# Substitutions in a minibinder against NrfJ

The target was NrfJ from unclassified Nitrosomonadales.

Target sequence: MASTAVAAPQTNAADTAKPAVVLPAGHVPITAAPAAIQLTRKGKVLDVVDSPAYTYLQVTGDKAPVWLAAYKTDIAKGTVINYSDGVAMSNFHSKSLNRTFDTLIFVDRIEAEKK

Starting binder sequence: NMSKEERLEEGLRQLIFMVKVMFNQLRAEGRPGYLEELERDISIAILDMAPDDEIDYFMEVAKEAIRELAEANQ

Co-folded model of the target and the binder:
């Protein structure tokens, strides 16, 4: 503890470190232990927009449709899906679509519901 | 509306989350070479979402994030 009363100066030293070594110092540490991914949300796919790295899905929500992004997803319009809570991203821009999503939820997992 | 710094910070946050999600999904599939596949796919994502003058920086951040994830799961 000794000299740690000055959090801002400590971050200044870390902030002057080259950006390439900076992990998101204020972010939750990255972990790869997704033991508790729960598919707590359900919706019907209203629209599918593909991109080179992932797929955007507009789905029905509790109050209004929401936009999701999912990696390695092959799900057709009209499919009922179960999906994880994911992480909401603000003002996500795609150059290939020339579009900014005010809110885009990047989901960890999606599964099509059978019948 | 956003300053350049604000756009950079939000873009990096978005990148880190995408790397985590892609890493977890590819690792769960368990195929050999999944880290190479991750690097390729995140590079494609960076080319699409990152500002043109920040692409090299986003690539370096992504490389470091992947290295940390791989080390944490050894």
């Amino acid at each position: 503890m000794a000299s740690t009363a000055v959090a801002a100066p400590q971050t200044n030293a870390a902030d002057t470190a080259k950006p390439a070594v900076v992990l998101p110092a204020g972010h939750v540490p990255i972990t790869a232990a997704p033991a508790a991914i729960q598919l707590t949300r359900k919706g019907k796919v209203l629209d599918v927009v593909d991109s080179p790295a992932y797929t955007y899905l507009q789905v029905t929500g509790d109050k209004a449709p929401v936009w999701l992004a999912a990696y390695k997803t092959d799900i057709a319009k009209g499919t009922v899906i179960n999906y994880s809570d994911g992480v909401a991203m603000s003002n996500f821009h795609s150059k290939s679509l020339n579009r900014t999503f005010d809110t885009l939820i990047f989901v960890d997992r999606i599964e099509a519901e059978k019948k | 509306n956003m300053s350049k710094e604000e756009r950079l910070e939000e873009g990096l946050r978005q990148l880190i989350f995408m790397v985590k999600v892609m890493f977890n999904q590819l690792r769960a599939e368990g195929r050999p070479g999944y880290l190479e596949e991750l690097e390729r796919d995140i590079s494609i994502a960076i080319l699409d979402m990152a500002p043109d003058d920040e692409i090299d920086y986003f690539m370096e951040v992504a490389k470091e994030a992947i290295r940390e994830l791989a080390e944490a799961n050894q």

All structures and outcomes here came from computational predictions, not measurements.

## E10Q

The first candidate, E10Q, was predicted to bind more tightly than the starting design. In binder helix 1, Glu10 had only grazed target Met89 and Ser90. Gln10 settled against Met89 and hydrogen-bonded to the Ser90 backbone, plausibly because an amide can donate a hydrogen bond where a carboxylate cannot.

The binder also shifted, bringing its Phe17 against target Val107 and its Glu29 into a salt bridge with target Lys72, so the gain may not have been purely local. This candidate became the reference, the best design so far and the basis for further substitutions.

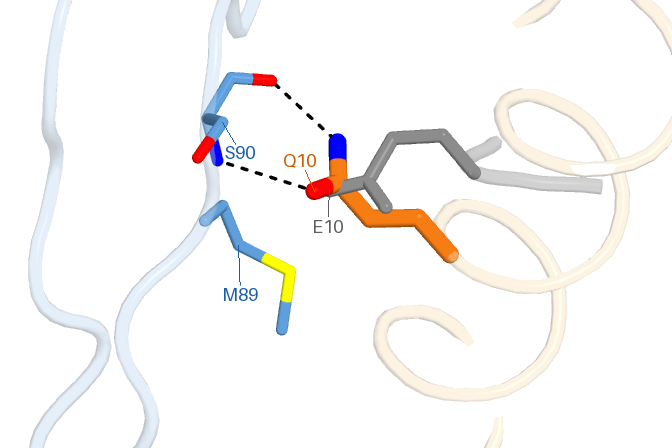
E10Q beside target Met89 and Ser90, with the old side chain in gray, the new one in orange and target residues in blue. Dashes in these pictures mark polar contacts in a single prediction; the discussion ignores those that don't recur across predictions.

## D52G

With D52G, predicted binding was far weaker, and the reference was kept. Asp52, in a binder loop, had formed a salt bridge with target Lys95, which glycine could not replace. The binder moved and lost other contacts, including that of its Gln10 with target Met89. Both the missing charge and a more flexible loop may have contributed.

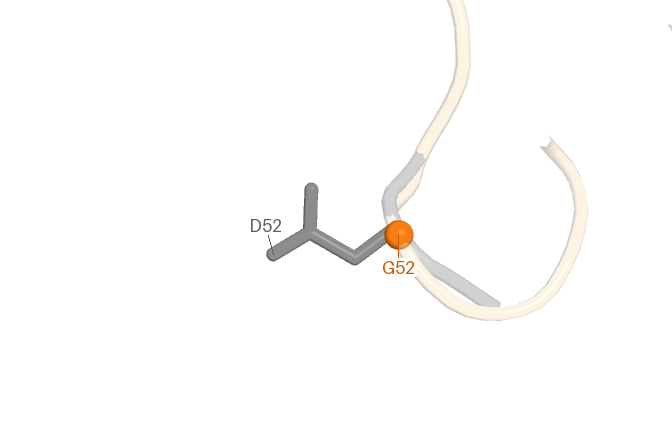
D52G, with the previous binder superimposed on the new pose and no target residue near enough to draw.

## L26P/R31G

The L26P/R31G candidate was predicted to bind much more weakly and was dropped. Leu26 in binder helix 1 had rested against target Tyr71 and Lys72, while binder loop residue Arg31 had held a positive charge near that same lysine. Neither replacement engaged the target, and binder Glu29 and Glu37 lost their salt bridges to Lys72.

Proline lacks the backbone NH needed for helical hydrogen bonding, so distortion could have outweighed any relief of charge repulsion. However, neither substitution was tried alone.

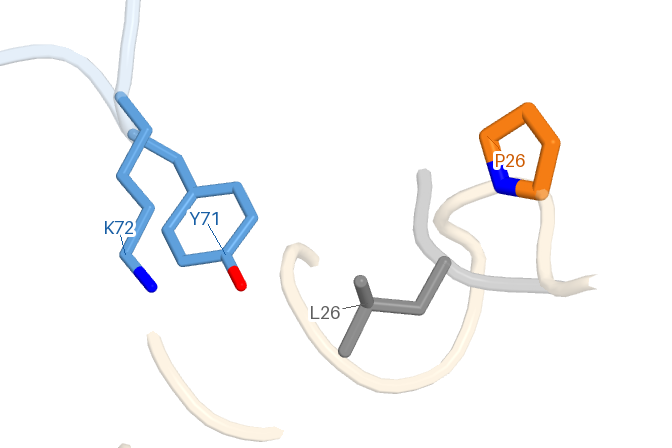
L26P with target Tyr71 and Lys72.

## L69F

L69F left predicted binding about the same and was not carried forward. At this position in binder helix 3, both leucine and phenylalanine lay against target Ile30, although binder Lys20 lost its contact with that residue. The larger ring apparently offered no net advantage.

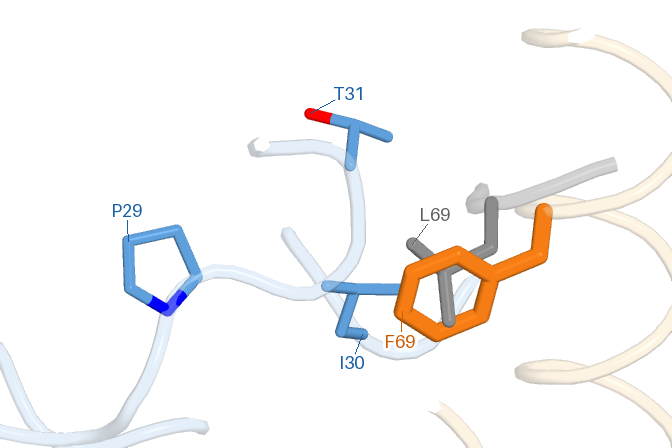
L69F near target Pro29, Ile30 and Thr31.

## E37D

The E37D candidate was predicted to bind about as tightly as the reference, which stayed in place. Glu37 in binder helix 2 had formed a salt bridge with target Lys72. Aspartate, one methylene shorter, lost it, and binder Leu26 also parted from the lysine. This bridge seemed dispensable, perhaps because binder Glu29 offered Lys72 another acidic partner.

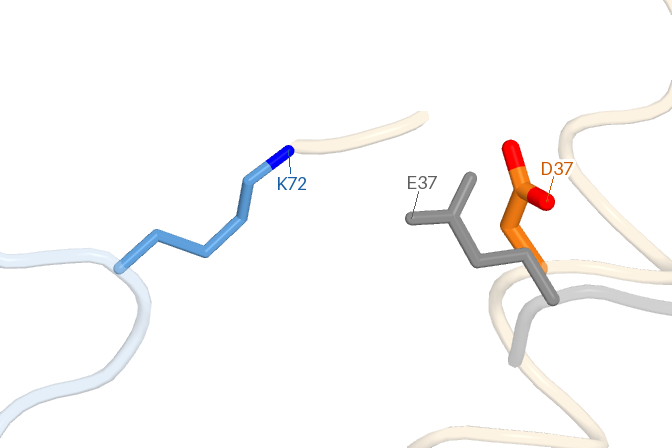
E37D with target Lys72.

## E60D

Predicted binding was essentially unchanged by E60D, so it was set aside. Glu60 in binder helix 3 had only brushed target Lys18 and Val21, and Asp60 brushed Val21 alone. There was probably little interaction for the shorter side chain to lose.

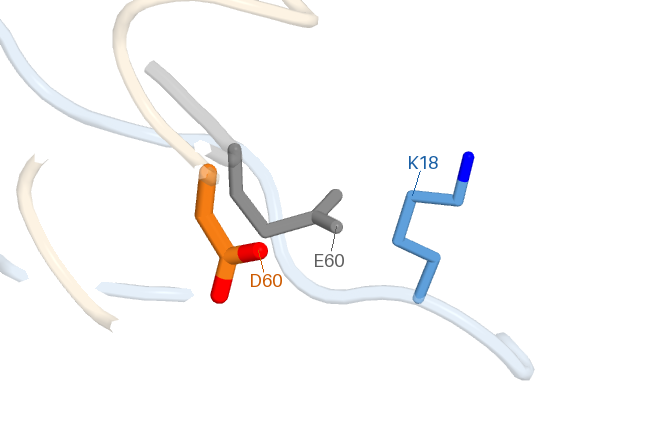
E60D with target Lys18.

## E64D

E64D made no appreciable difference to predicted binding and was not kept. Glu64 in binder helix 3 had leaned on target Val21, whereas aspartate found no lasting partner. Binder Ile16 and Val61 also lost contact with target Leu23 and Val21, respectively, suggesting that this stretch of the target contributed little.

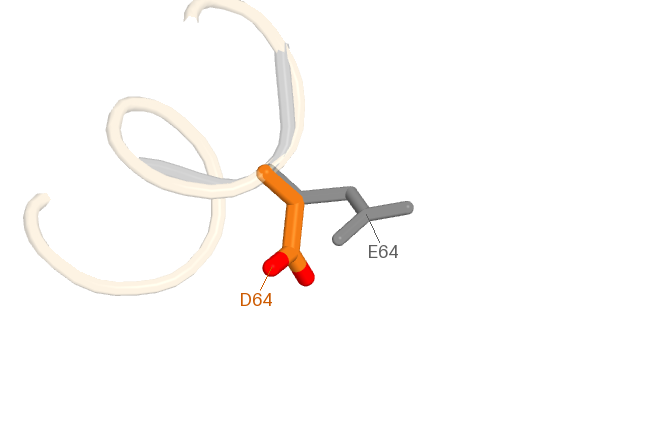
E64D, with the previous binder overlaid on the new pose and no target residue within drawing range.

## A45M/M49F

Together, A45M/M49F gave tighter predicted binding, and this candidate became the reference. Both positions lay in binder helix 2 and kept their partners: Met45 met target Tyr54, as alanine had, and Phe49 met target Phe92, as methionine had. Elsewhere, binder Phe17 gained contact with target Gly86, while binder Met18 lost contact with target Tyr54.

A flexible methionine can cover more of a tyrosine ring than alanine can, and phenylalanine offers a broad surface to an aromatic neighbor. Better hydrophobic filling was thus a reasonable explanation, but the credit could not be divided between the substitutions.

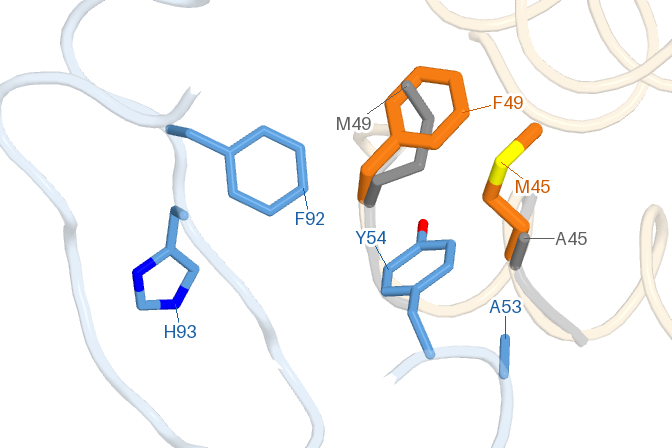
A45M/M49F with target Ala53, Tyr54, Phe92 and His93, the previous binder superimposed on the new pose.

## V21I

The V21I candidate was predicted to bind more weakly, so valine stayed. In binder helix 1, both Val21 and Ile21 sat against target Asp108, and the contacts did not explain the decline. The extra carbon may have fitted poorly beside a charged group, but that remained a guess.

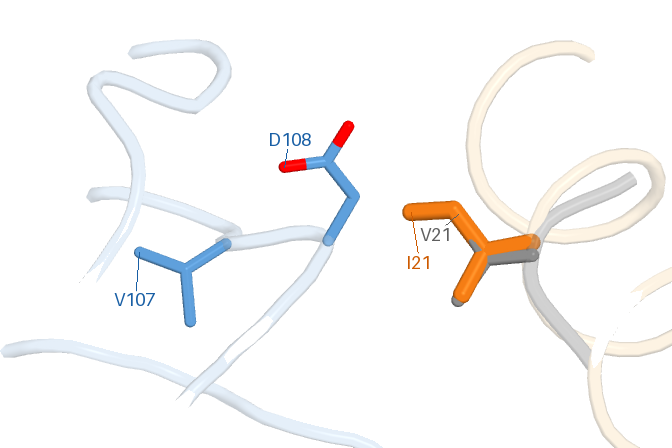
V21I beside target Val107 and Asp108.

## I44L

With I44L, the binder was predicted to hold about as tightly as before, and the reference was retained. Ile44 in binder helix 2 had touched target loop residues Pro52 and Ala53, while leucine reached only Pro52. This small nonpolar patch seemed to tolerate either branching pattern.

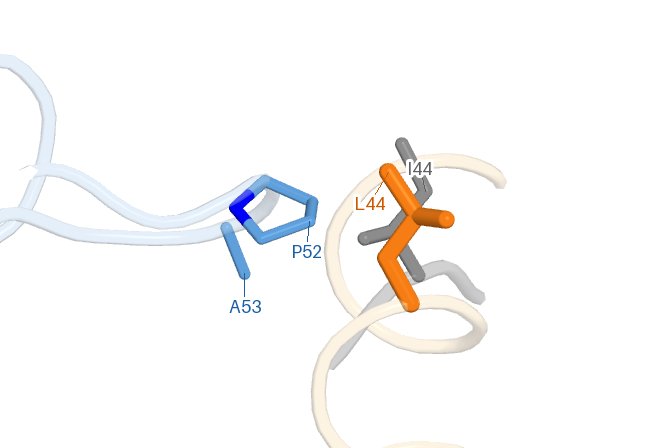
I44L with target Pro52 and Ala53.

## Q14L

Q14L produced a candidate predicted to bind more tightly. Gln14 in binder helix 1 had hydrogen-bonded to target Tyr54 while lying among target Met89, Phe92 and Phe106. Leucine gave up the hydrogen bond but kept those hydrophobic neighbors. The binder also repositioned, and its losses included the bond from its Gln10 to the target Ser90 backbone.

Burying an amide means stripping away its water, a cost that a hydrogen bond does not always repay. Leucine probably suited this nonpolar patch better for that reason. The candidate became the new reference.

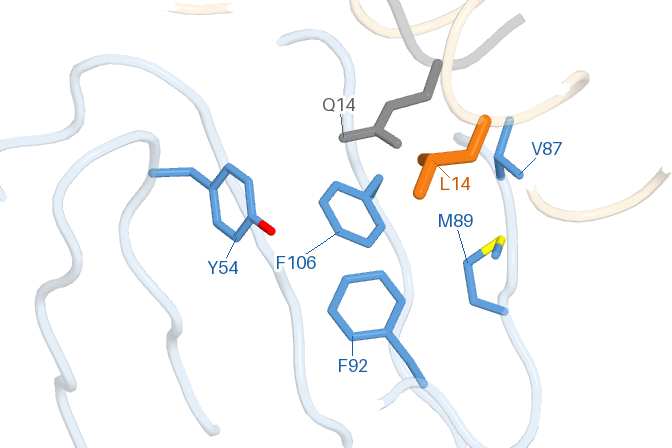
Q14L among target Tyr54, Val87, Met89, Phe92 and Phe106.

## F17L

Predicted binding weakened with F17L, and phenylalanine was retained. From binder helix 1, Phe17 had spanned target Gly86, Val87, Phe106, Val107 and Asp108. Leucine reached only Val87 and Phe106. The binder shifted and gained contacts elsewhere, including a hydrogen bond from its Asp48 to target Tyr54, but these apparently could not make up for the broad coverage of the ring.

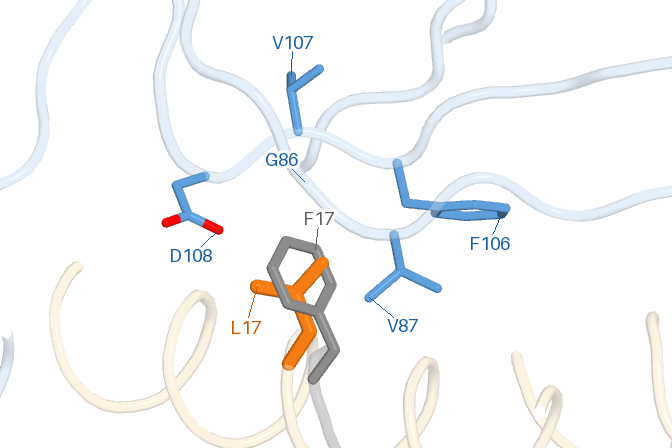
F17L with target Gly86, Val87, Phe106, Val107 and Asp108.

## E9Y/F49Y

The E9Y/F49Y candidate roughly matched the reference in predicted binding and was not adopted. Glu9 in binder helix 1 had lacked a stable partner, whereas Tyr9 lay against target Pro24 and hydrogen-bonded to the target Ala25 backbone. Binder Tyr49 preserved the contact with target Phe92, and binder Arg13 gained one with target Val87. Either the additions mattered little or the two substitutions offset each other.

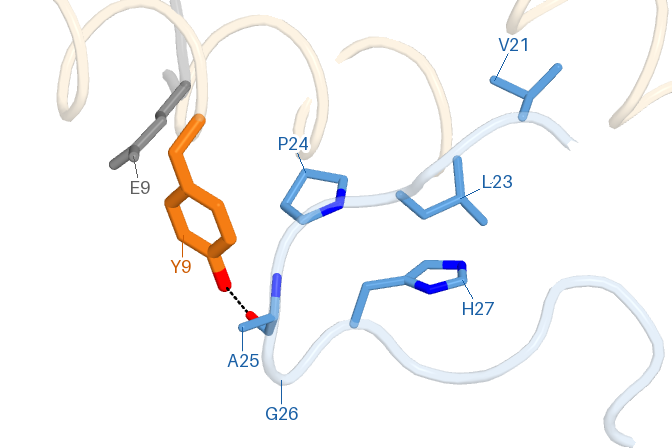
E9Y near target Leu23, Pro24, Ala25 and their neighbors.

## L47E

L47E was predicted to leave binding much as it was, and the reference stood. This position in binder helix 2 hydrogen-bonded to target Lys95 through its backbone, which either residue could do. That probably explained the tolerance for such different chemistry. The binder's placement changed, but the new carboxylate formed no salt bridge with the lysine.

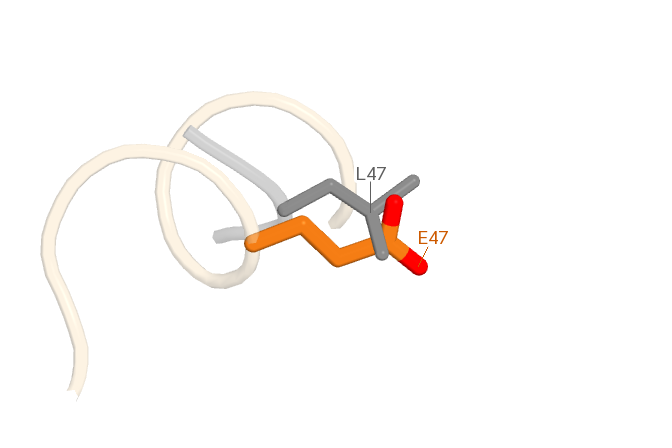
L47E, with no target residue close enough to show.

## E64D on the updated reference

Tried in this later background, E64D again left predicted binding about level and was not kept. This time binder Glu64 had no persistent contact, while Asp64, in a shifted pose, touched target Val21 and hydrogen-bonded to its backbone. The same substitution had now both lost and gained contact with Val21 to no clear effect, strengthening the inference that this contact mattered little.

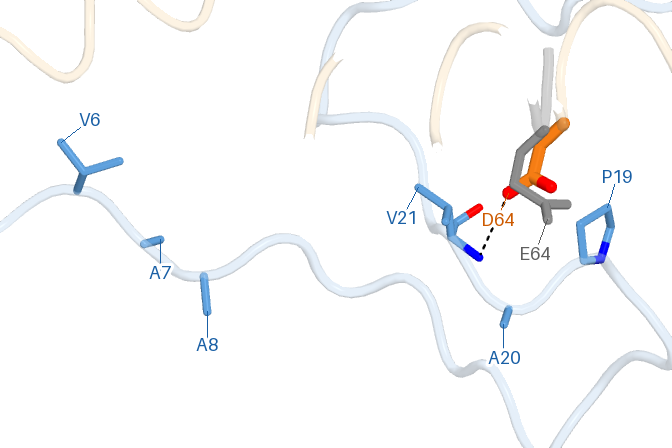
E64D with nearby target residues, including Pro19, Ala20 and Val21.

## L26N/A50I

The L26N/A50I candidate was predicted to bind more weakly and was discarded. In binder helix 1, Asn26 hydrogen-bonded to target Tyr71 and Lys72 and still lay against the tyrosine, but lost leucine's packing with the lysine. Binder loop residue Ile50 kept alanine's backbone hydrogen bond to target Lys95, and the binder as a whole moved.

The new polar bonds may have been a poor trade for leucine's nonpolar surface, or isoleucine may have strained the loop. The pairing left the cause unresolved.

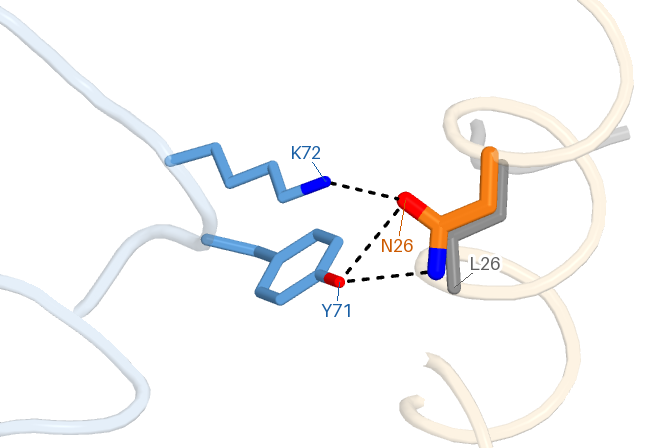
L26N with target Tyr71 and Lys72.

## The final design

The best design overall carried E10Q/Q14L/A45M/M49F. It was predicted to bind far more tightly than the starting design, and its interface was modelled with confidence.

Final binder sequence: NMSKEERLEQGLRLLIFMVKVMFNQLRAEGRPGYLEELERDISIMILDFAPDDEIDYFMEVAKEAIRELAEANQ

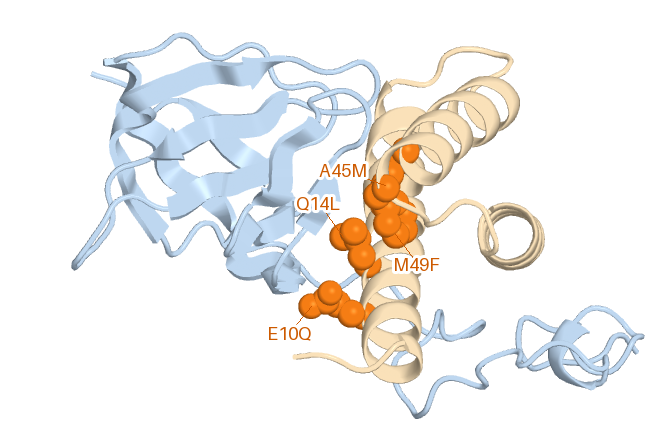
The final complex, with the target in pale blue, the binder in pale orange and the side chains that differ from the start as orange spheres.

## What NrfJ wants from a binder

The predictions favored hydrophobic coverage of the target's strands. In binder helix 1, that meant leucine at 14 against target Met89, Phe92 and Phe106, a broad aromatic ring at 17, and neutral glutamine over glutamate at 10. In helix 2, Met45 and Phe49 were favored as a pair, facing target Tyr54 and Phe92.

Polar contacts accompanied this core. Binder Asp52 paired with target Lys95, and its replacement by glycine was strongly disfavored. Binder Asp48 bonded to target Ser94 through Ser96, and binder Asp41 to target Tyr71, although neither aspartate was varied. Target Lys72 was met by binder Leu26 and the acidic Glu29 and Glu37, the last of which tolerated shortening.

The predictions argued against leucine at binder position 17, isoleucine at 21, glycine at 52, and the combinations L26P/R31G and L26N/A50I. Extra contacts with target residues 21 to 25 brought no clear benefit. Overall, they favored fitting nonpolar side chains to the aromatic patch and preserving the salt bridge to target Lys95 over simply adding hydrogen bonds.